A helical protein surface that mixes greasy side chains with charged ones poses a double problem: a partner must cover the hydrocarbon without stranding the charges beside it. The site considered here, on a periplasmic heavy metal sensor from Pseudomonadota, is of this kind, with leucines, isoleucines and methionines set among lysines, arginines and glutamates. All structures and binding outcomes below come from computation, not measurement.

The target sequence is MAKADELNGVPGPVHLLEMKAEISLTSEQISKIEELQSKMKKQAIAKGKELIALETELERHFMERAITAPLLHELLGEIDTTRSELRYIHLSTHLQTPKLLSEQQISRYNQLRGYSSSQDPCDNIPEGHDPEMFRKHNNCS

The starting design, a three-helix minibinder of 77 residues, is DLIERLMEEFIAELFELFENVDSLDEFLDVAWELARDFARKFREESGEDSEEDIRRFISFLTVALTSALEFYYDYFQ

Folding the sequences together gives this model.
């Protein structure tokens, strides 16, 4: 269930606020992240209500033996659209968080979460490298 | 009808819960209790002679809760 944003070092506001001390967020950064979180929550609640209503409507039609192939296609299409919009709300919020952080804070966050900014956890350090930096970058792997 | 009314109430309270919790763990604990309370409410109001109606209501609770958990898990990331 890893999200593309988490695997690519684009942190979300909830996790950023959980780690505010560890990544040294300023008060101004915290305030802006809280605004972003609040905006995301409002949008997600609206779409979440739509999703749950659609899923329970689908269940109701099956239980009442009133489902037809056209109705099933229609409801699944609406569910897919709503899920896509929920995912967009979540991912687009993650696109905003890097704008509020320094590159060092993003790197620190990913380090603490166990994410690597390199392509492969087992990539090589070129000749003339520091082994300590290599281990820092991945659990070599 | 009774199923429809209680499901509307459950969904409303579920979203109110989401607005007032700060973590997924807290949401899970309270959402589970809310579902149990509504199952109990249904049994009390339905007369409990209809095992099918009870099963249908539990199915609706399950759908709503699983959908909400999937959605709320993503939010708390």
């Amino acid at each position: 269930m890893a999200k593309a944003d988490e695997l690519n070092g684009v942190p979300g506001p909830v996790h950023l606020l959980e780690m505010k001390a560890e990544i040294s967020l300023t008060s101004e950064q915290i305030s802006k992240i809280e605004e972003l979180q609040s905006k995301m929550k409002k949008q997600a609640i609206a779409k979440g209500k739509e999703l749950i209503a659609l899923e329970t409507e689908l269940e109701r039609h099956f239980m009442e033996r009133a489902i037809t192939a056209p109705l099933l296609h229609e409801l699944l299409g609406e569910i897919d659209t709503t899920r896509s919009e929920l995912r967009y709300i979540h991912l687009s919020t993650h696109l905003q968080t890097p704008k509020l952080l320094s590159e060092q804070q993003i790197s620190r966050y990913n380090q603490l979460r166990g994410y690597s900014s390199s392509q492969d956890p087992c990539d090589n350090i070129p000749e003339g490298h520091d082994p300590e930096m290599f281990r820092k970058h991945n659990n070599c792997s | 009808d009774l199923i429809e009314r209680l499901m509307e109430e459950f969904i409303a309270e579920l979203f109110e819960l989401f607005e007032n919790v700060d973590s997924l763990d807290e949401f899970l604990d309270v959402a589970w209790e809310l579902a149990r309370d509504f199952a109990r409410k249904f049994r009390e109001e339905s007369g409990e002679d209809s095992e099918e109606d009870i099963r249908r209501f539990i199915s609706f609770l399950t759908v709503a809760l699983t959908s909400a958990l999937e959605f709320y898990y993503d939010y708390f990331q």

At the outset, binder F15 and F18 in helix 1 lie against the target stretch from K41 to I52. In helix 3, binder F71 covers target A44, G48 and L86, while binder E70 forms a salt bridge with target R83. Each round makes substitutions in the best binder so far, called the reference, and is judged against it.

Round 1 combines R56F, Y75T, F76Y and Q77S, and gives a much poorer predicted binder. In the reference, binder R56 rests on target M63, binder Y75 lies on target M40 and K41, and binder Q77 makes a backbone hydrogen bond with target H15. The variant cannot be placed reliably, so its contacts offer no explanation.

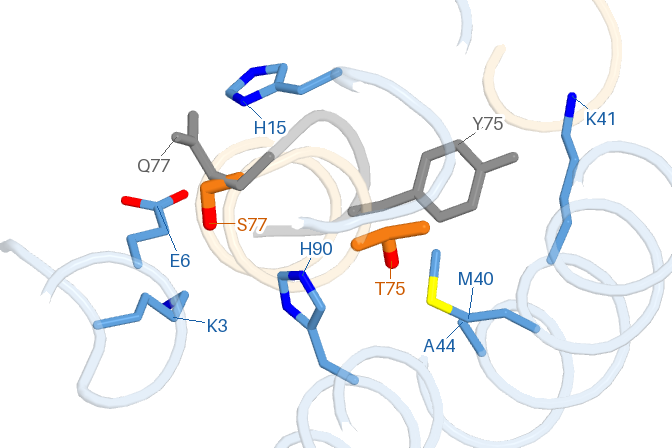
Q77S and Y75T overlaid on the reference pose near target H15, M40 and K41, with old side chains gray, new ones orange and target residues blue. In every panel, a dashed line is a polar contact in that particular model; the description keeps to bonds found in a majority of the models.

In round 2, S67T improves the modelled interface. The serine in helix 3 only grazes target I52 and E55, whereas threonine packs against target L51 and I52. Its extra methyl group probably fills space beside these aliphatic residues while the hydroxyl is retained. Binder S59 loses its packing on target M63, but the variant becomes the reference.

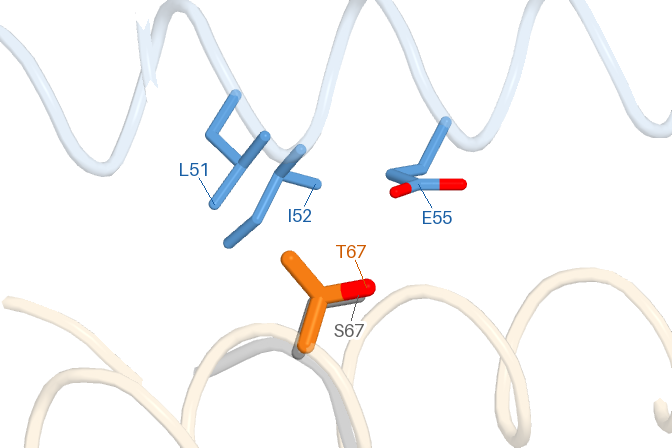
S67T beside target L51, I52 and E55.

Round 3 brings F18L, V30A, F60A and Y75F, for a large predicted loss. Binder F18 packs against target K41 and I45, with a backbone hydrogen bond to K41, but leucine keeps no steady contact. Alanine at binder position 60 gives up target E59, R60 and M63. The new F75 reaches target M40, A44, L86 and H90, apparently too little to make up for the rings removed.

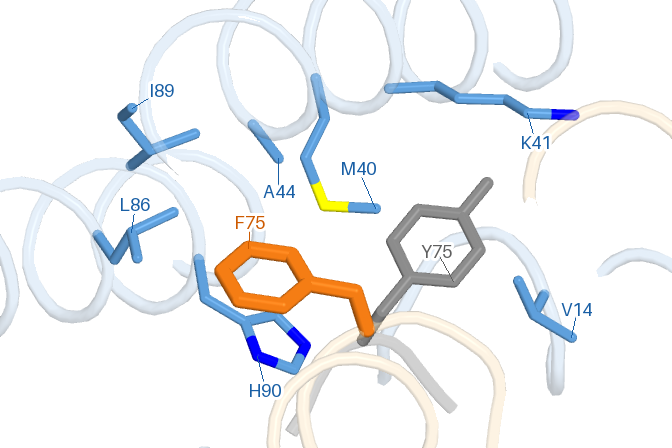
Y75F among target M40, A44, L86 and H90.

With L24F, F60T and F76L, round 4 is predicted to bind more tightly, and all three are kept. Binder T60 touches only target T56, a smaller footprint than the phenylalanine's, while L76 finds target K41 and position 24 stays off the interface. Elsewhere, binder F18 now reaches target I52 and binder F71 reaches target I45, although other contacts lapse. The binder may be settling differently, but no single substitution can take the credit.

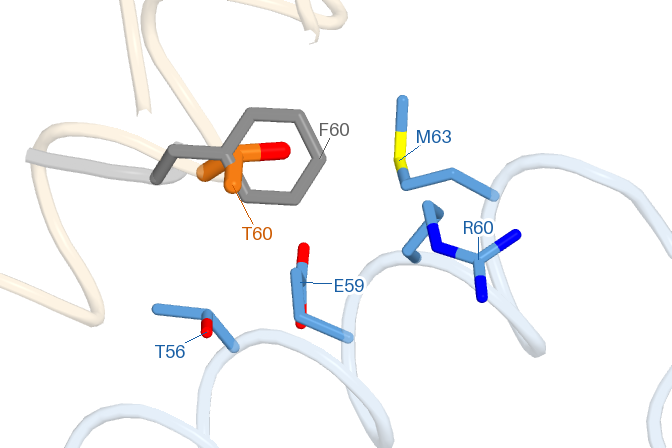
F60T with target T56, E59, R60 and M63.

Round 5 tries F18Y, T67G and L76F, and the modelled interface deteriorates sharply. No dependable arrangement emerges. Glycine removes the binder side chain that meets target L51, I52 and E55 and tends to destabilize helices, while tyrosine adds a hydroxyl to a ring lying on target I45 and I52. Either could be costly.

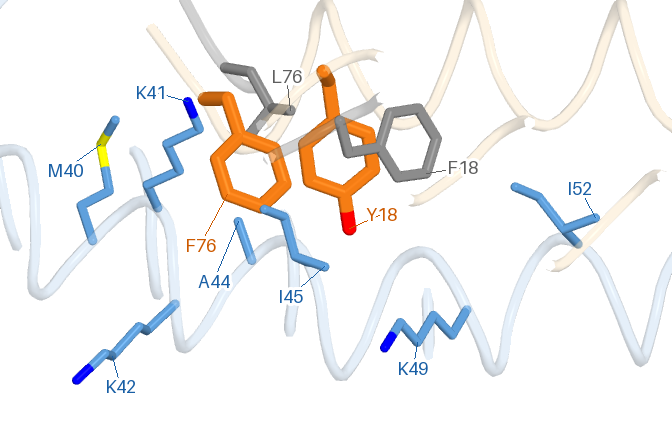
F18Y and L76F overlaid on the reference pose near target K41, I45 and I52.

T60Y, alone in round 6, leaves predicted binding about the same. The ring trades threonine's contact with target T56 for packing on target E59, R60 and M63, and binder V63 also lets go of T56. A broader footprint at this polar edge seems to bring no net benefit, and T60 stays.

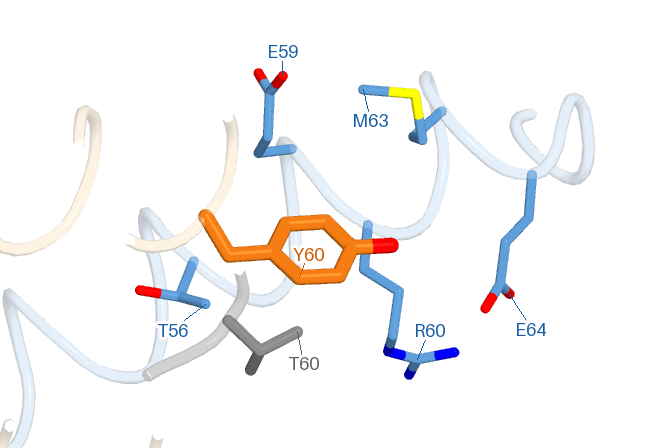
T60Y beside target T56, E59, R60 and M63.

The round 7 variant, with F15Y, R56Y, E70R and D74G, is predicted to bind far more weakly. Binder Y15 hydrogen-bonds to the backbone of target K49 and touches I45, but leaves I52. Binder Y56 replaces a salt bridge to target E64 with a hydrogen bond. At binder position 70, the salt bridge to target R83 gives way to two positive charges close together, a plausible source of repulsion.

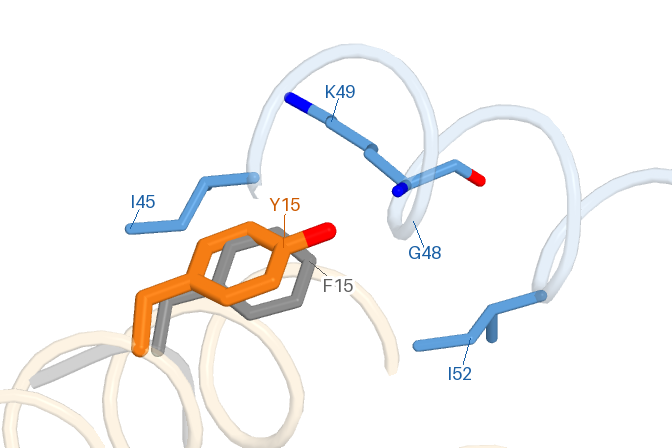
F15Y near target I45, G48, K49 and I52, with the old binder overlaid on the new pose.

Round 8 isolates Y75F and shows no appreciable predicted change. Binder Y75 by now lies against target L86 and R87, and phenylalanine does the same, suggesting that the hydroxyl contributes little. The reference keeps its tyrosine.

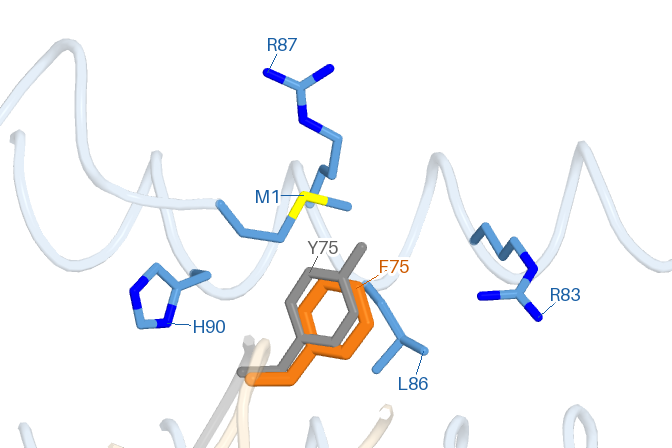
Y75F against target L86 and R87.

In round 9, F18T, A68K, D74N and Y75F produce a far poorer predicted binder. Its position on the target is too uncertain to interpret. Since Y75F alone is neutral, suspicion falls on the others, especially the loss of the binder's F18 ring from target I45 and I52, and the lysine introduced where binder A68 brushes I52.

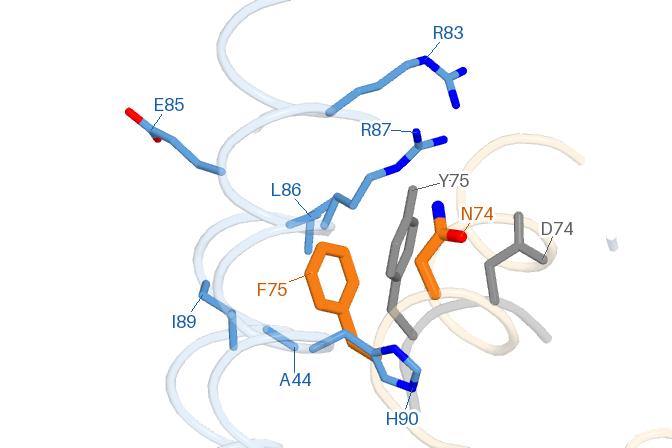
Y75F and D74N overlaid on the reference pose near target L86, R87 and H90.

F18G, E19T, A68F and E70A make up round 10, a heavy predicted loss. Binder T19 gains packing on target K41, and binder F68 on target I52. However, G18 and A70 hold no steady contact, so both the aromatic packing at position 18 and the salt bridge to target R83 disappear. The new contacts appear to be inadequate replacements.

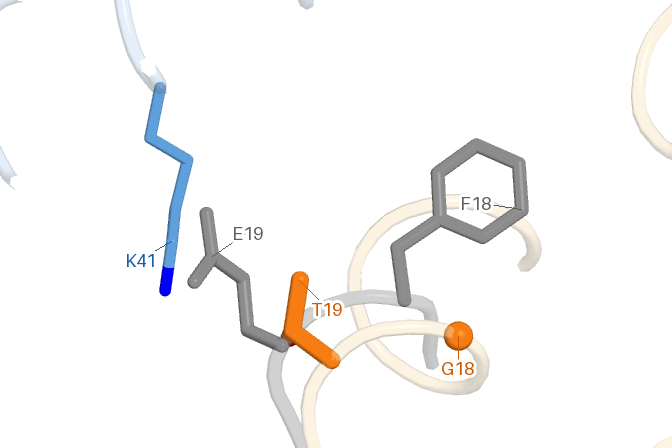
F18G and E19T near target K41, with the old binder overlaid on the new pose.

Under E19L, A68M, Y75Q and Q77L in round 11, the modelled interface deteriorates greatly. Glutamine replaces the binder ring that covers target L86 and R87, and leucine replaces Q77, which makes a backbone hydrogen bond with target H90. Without a trustworthy model of the complex, the cause remains open.

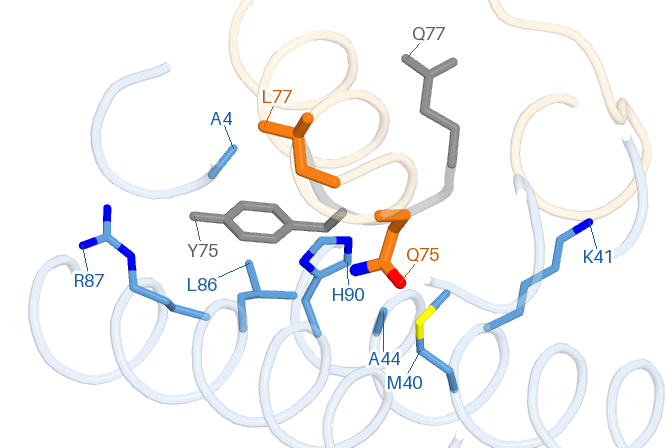
Y75Q and Q77L overlaid on the reference pose near target L86, R87 and H90.

Round 12 introduces F18D, A68K and Q77F, and predicted binding is much weaker. Binder D18 merely skims target K41 and abandons I45 and I52, as might be expected of a short, charged side chain facing hydrocarbon. Binder F77 rests on target V14 in place of the bond to H90, and the binder shifts on the target.

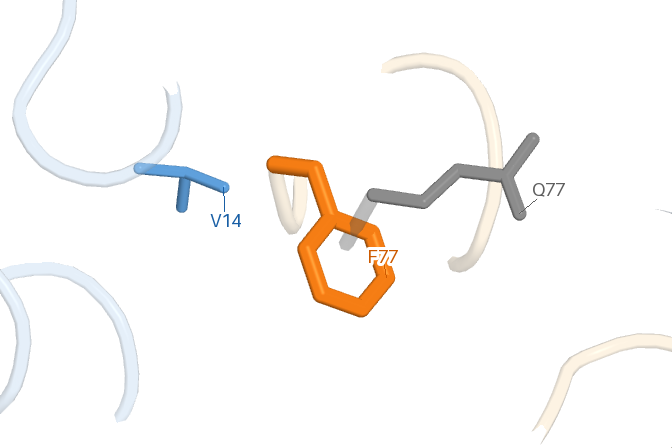
Q77F beside target V14, with the old binder overlaid on the new pose.

For round 13, M7F, L14I, R56E and D74E yield a better predicted binder, which becomes the reference. Binder F7 reaches target T56, where methionine had no steady contact, and binder E74 touches target M1. Binder E56 still rests on target M63, but sits near the like charge of target E64, where arginine formed a salt bridge. The new packing may outweigh that cost, though the contributions cannot be separated.

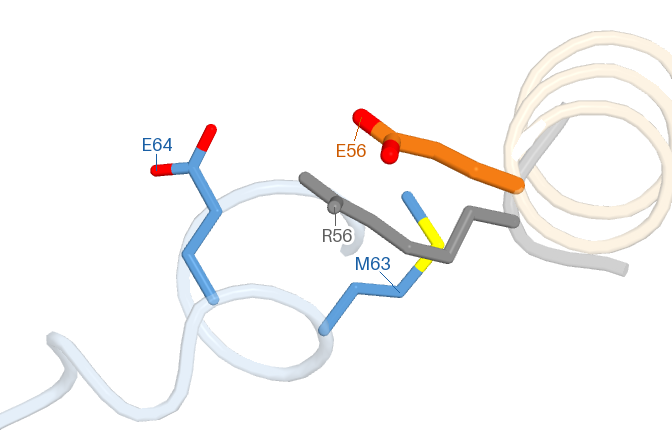
R56E beside target M63 and E64.

Round 14, with L28K, L69I and Y72H, is a predicted gain and is carried forward. None of these positions steadily touches the target, before or after. Yet binder F15 extends its packing to target I45, G48 and I52, while binder L76 withdraws from target K41 and I45. The effect is presumably indirect, perhaps through the way the binder's helices sit together.

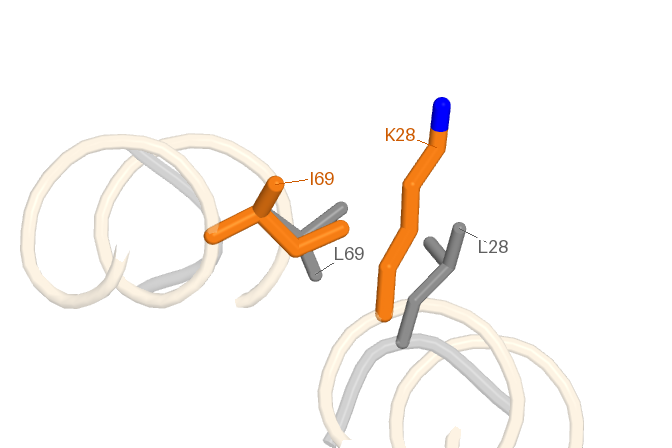
L28K and L69I, with no target residue close enough to be drawn.

F15Y, F18A and S59D in round 15 lead to weaker predicted binding. Binder Y15 retains only target K49, and binder A18 only target I45, so both release I52. Binder D59 turns a hydrogen bond with target E59 into an encounter between negative charges. Reduced hydrophobic cover and repulsion could both contribute.

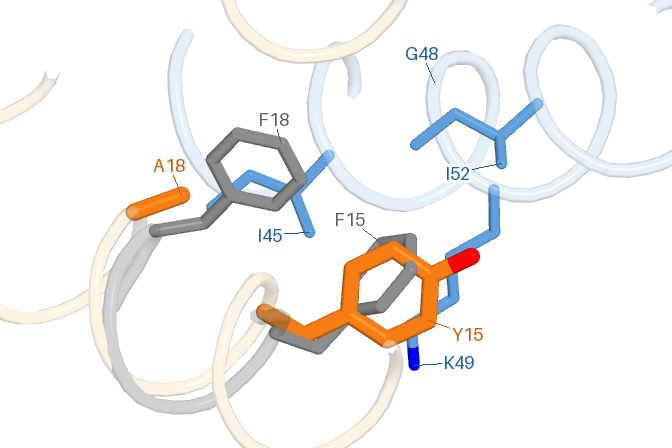
F15Y and F18A facing target I45, G48, K49 and I52.

Round 16 tests S46I, E48P and T62N, and the modelled interface is essentially as good as before. Neither the old nor the new side chains make steady target contact, and the reference stands.

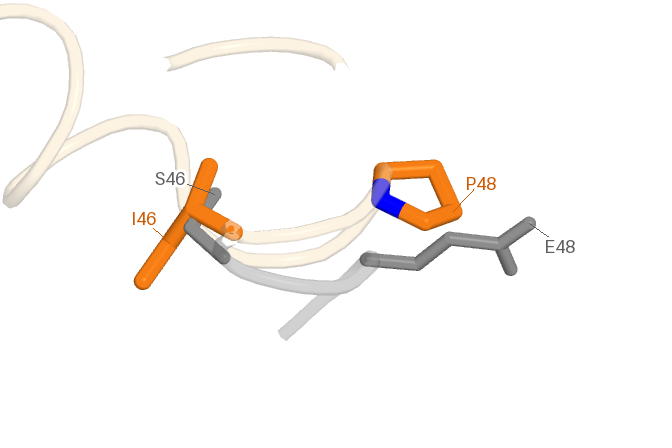
S46I and E48P, with no target residue near enough to appear.

The best design is therefore that of round 14, which accumulates the substitutions of rounds 2, 4, 13 and 14. It is a far better predicted binder than the start, with a confidently modelled interface.

Its sequence is DLIERLFEEFIAEIFELFENVDSFDEFKDVAWELARDFARKFREESGEDSEEDIREFISTLTVALTTAIEFHYEYLQ

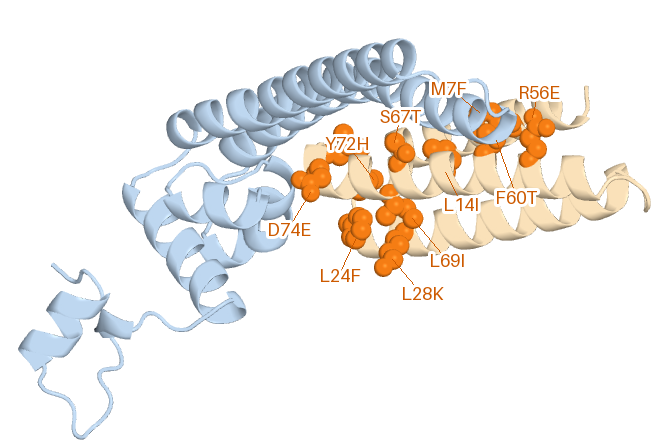
The whole final complex, with the target pale blue, the binder pale orange and side chains that differ from the start as orange spheres.

The predictions favor, above all, hydrophobic cover for the target surface from A44 to I52 and for nearby L86. Phenylalanines at binder positions 15, 18 and 71 supply it, joined by threonine at 67, the only gain traced to a single substitution. Every variant that replaces F15 or F18 fares worse, although always with other changes present, and F71 is never varied. At binder position 75, either aromatic ring tested serves against target L86 and R87.

Around this core, the favored design pairs binder E70 with target R83, binder S59 with target E59, and binder D22 with target Q37 and K41. The edge is more forgiving: binder position 60 accepts threonine or tyrosine, and glutamate at 56 is tolerated near target E64. The predictions argue against shrinking the central rings or making them more polar, and against like charges opposite target R83 or E59. They also caution against enlarging binder A68, a change seen only in combinations that lose heavily.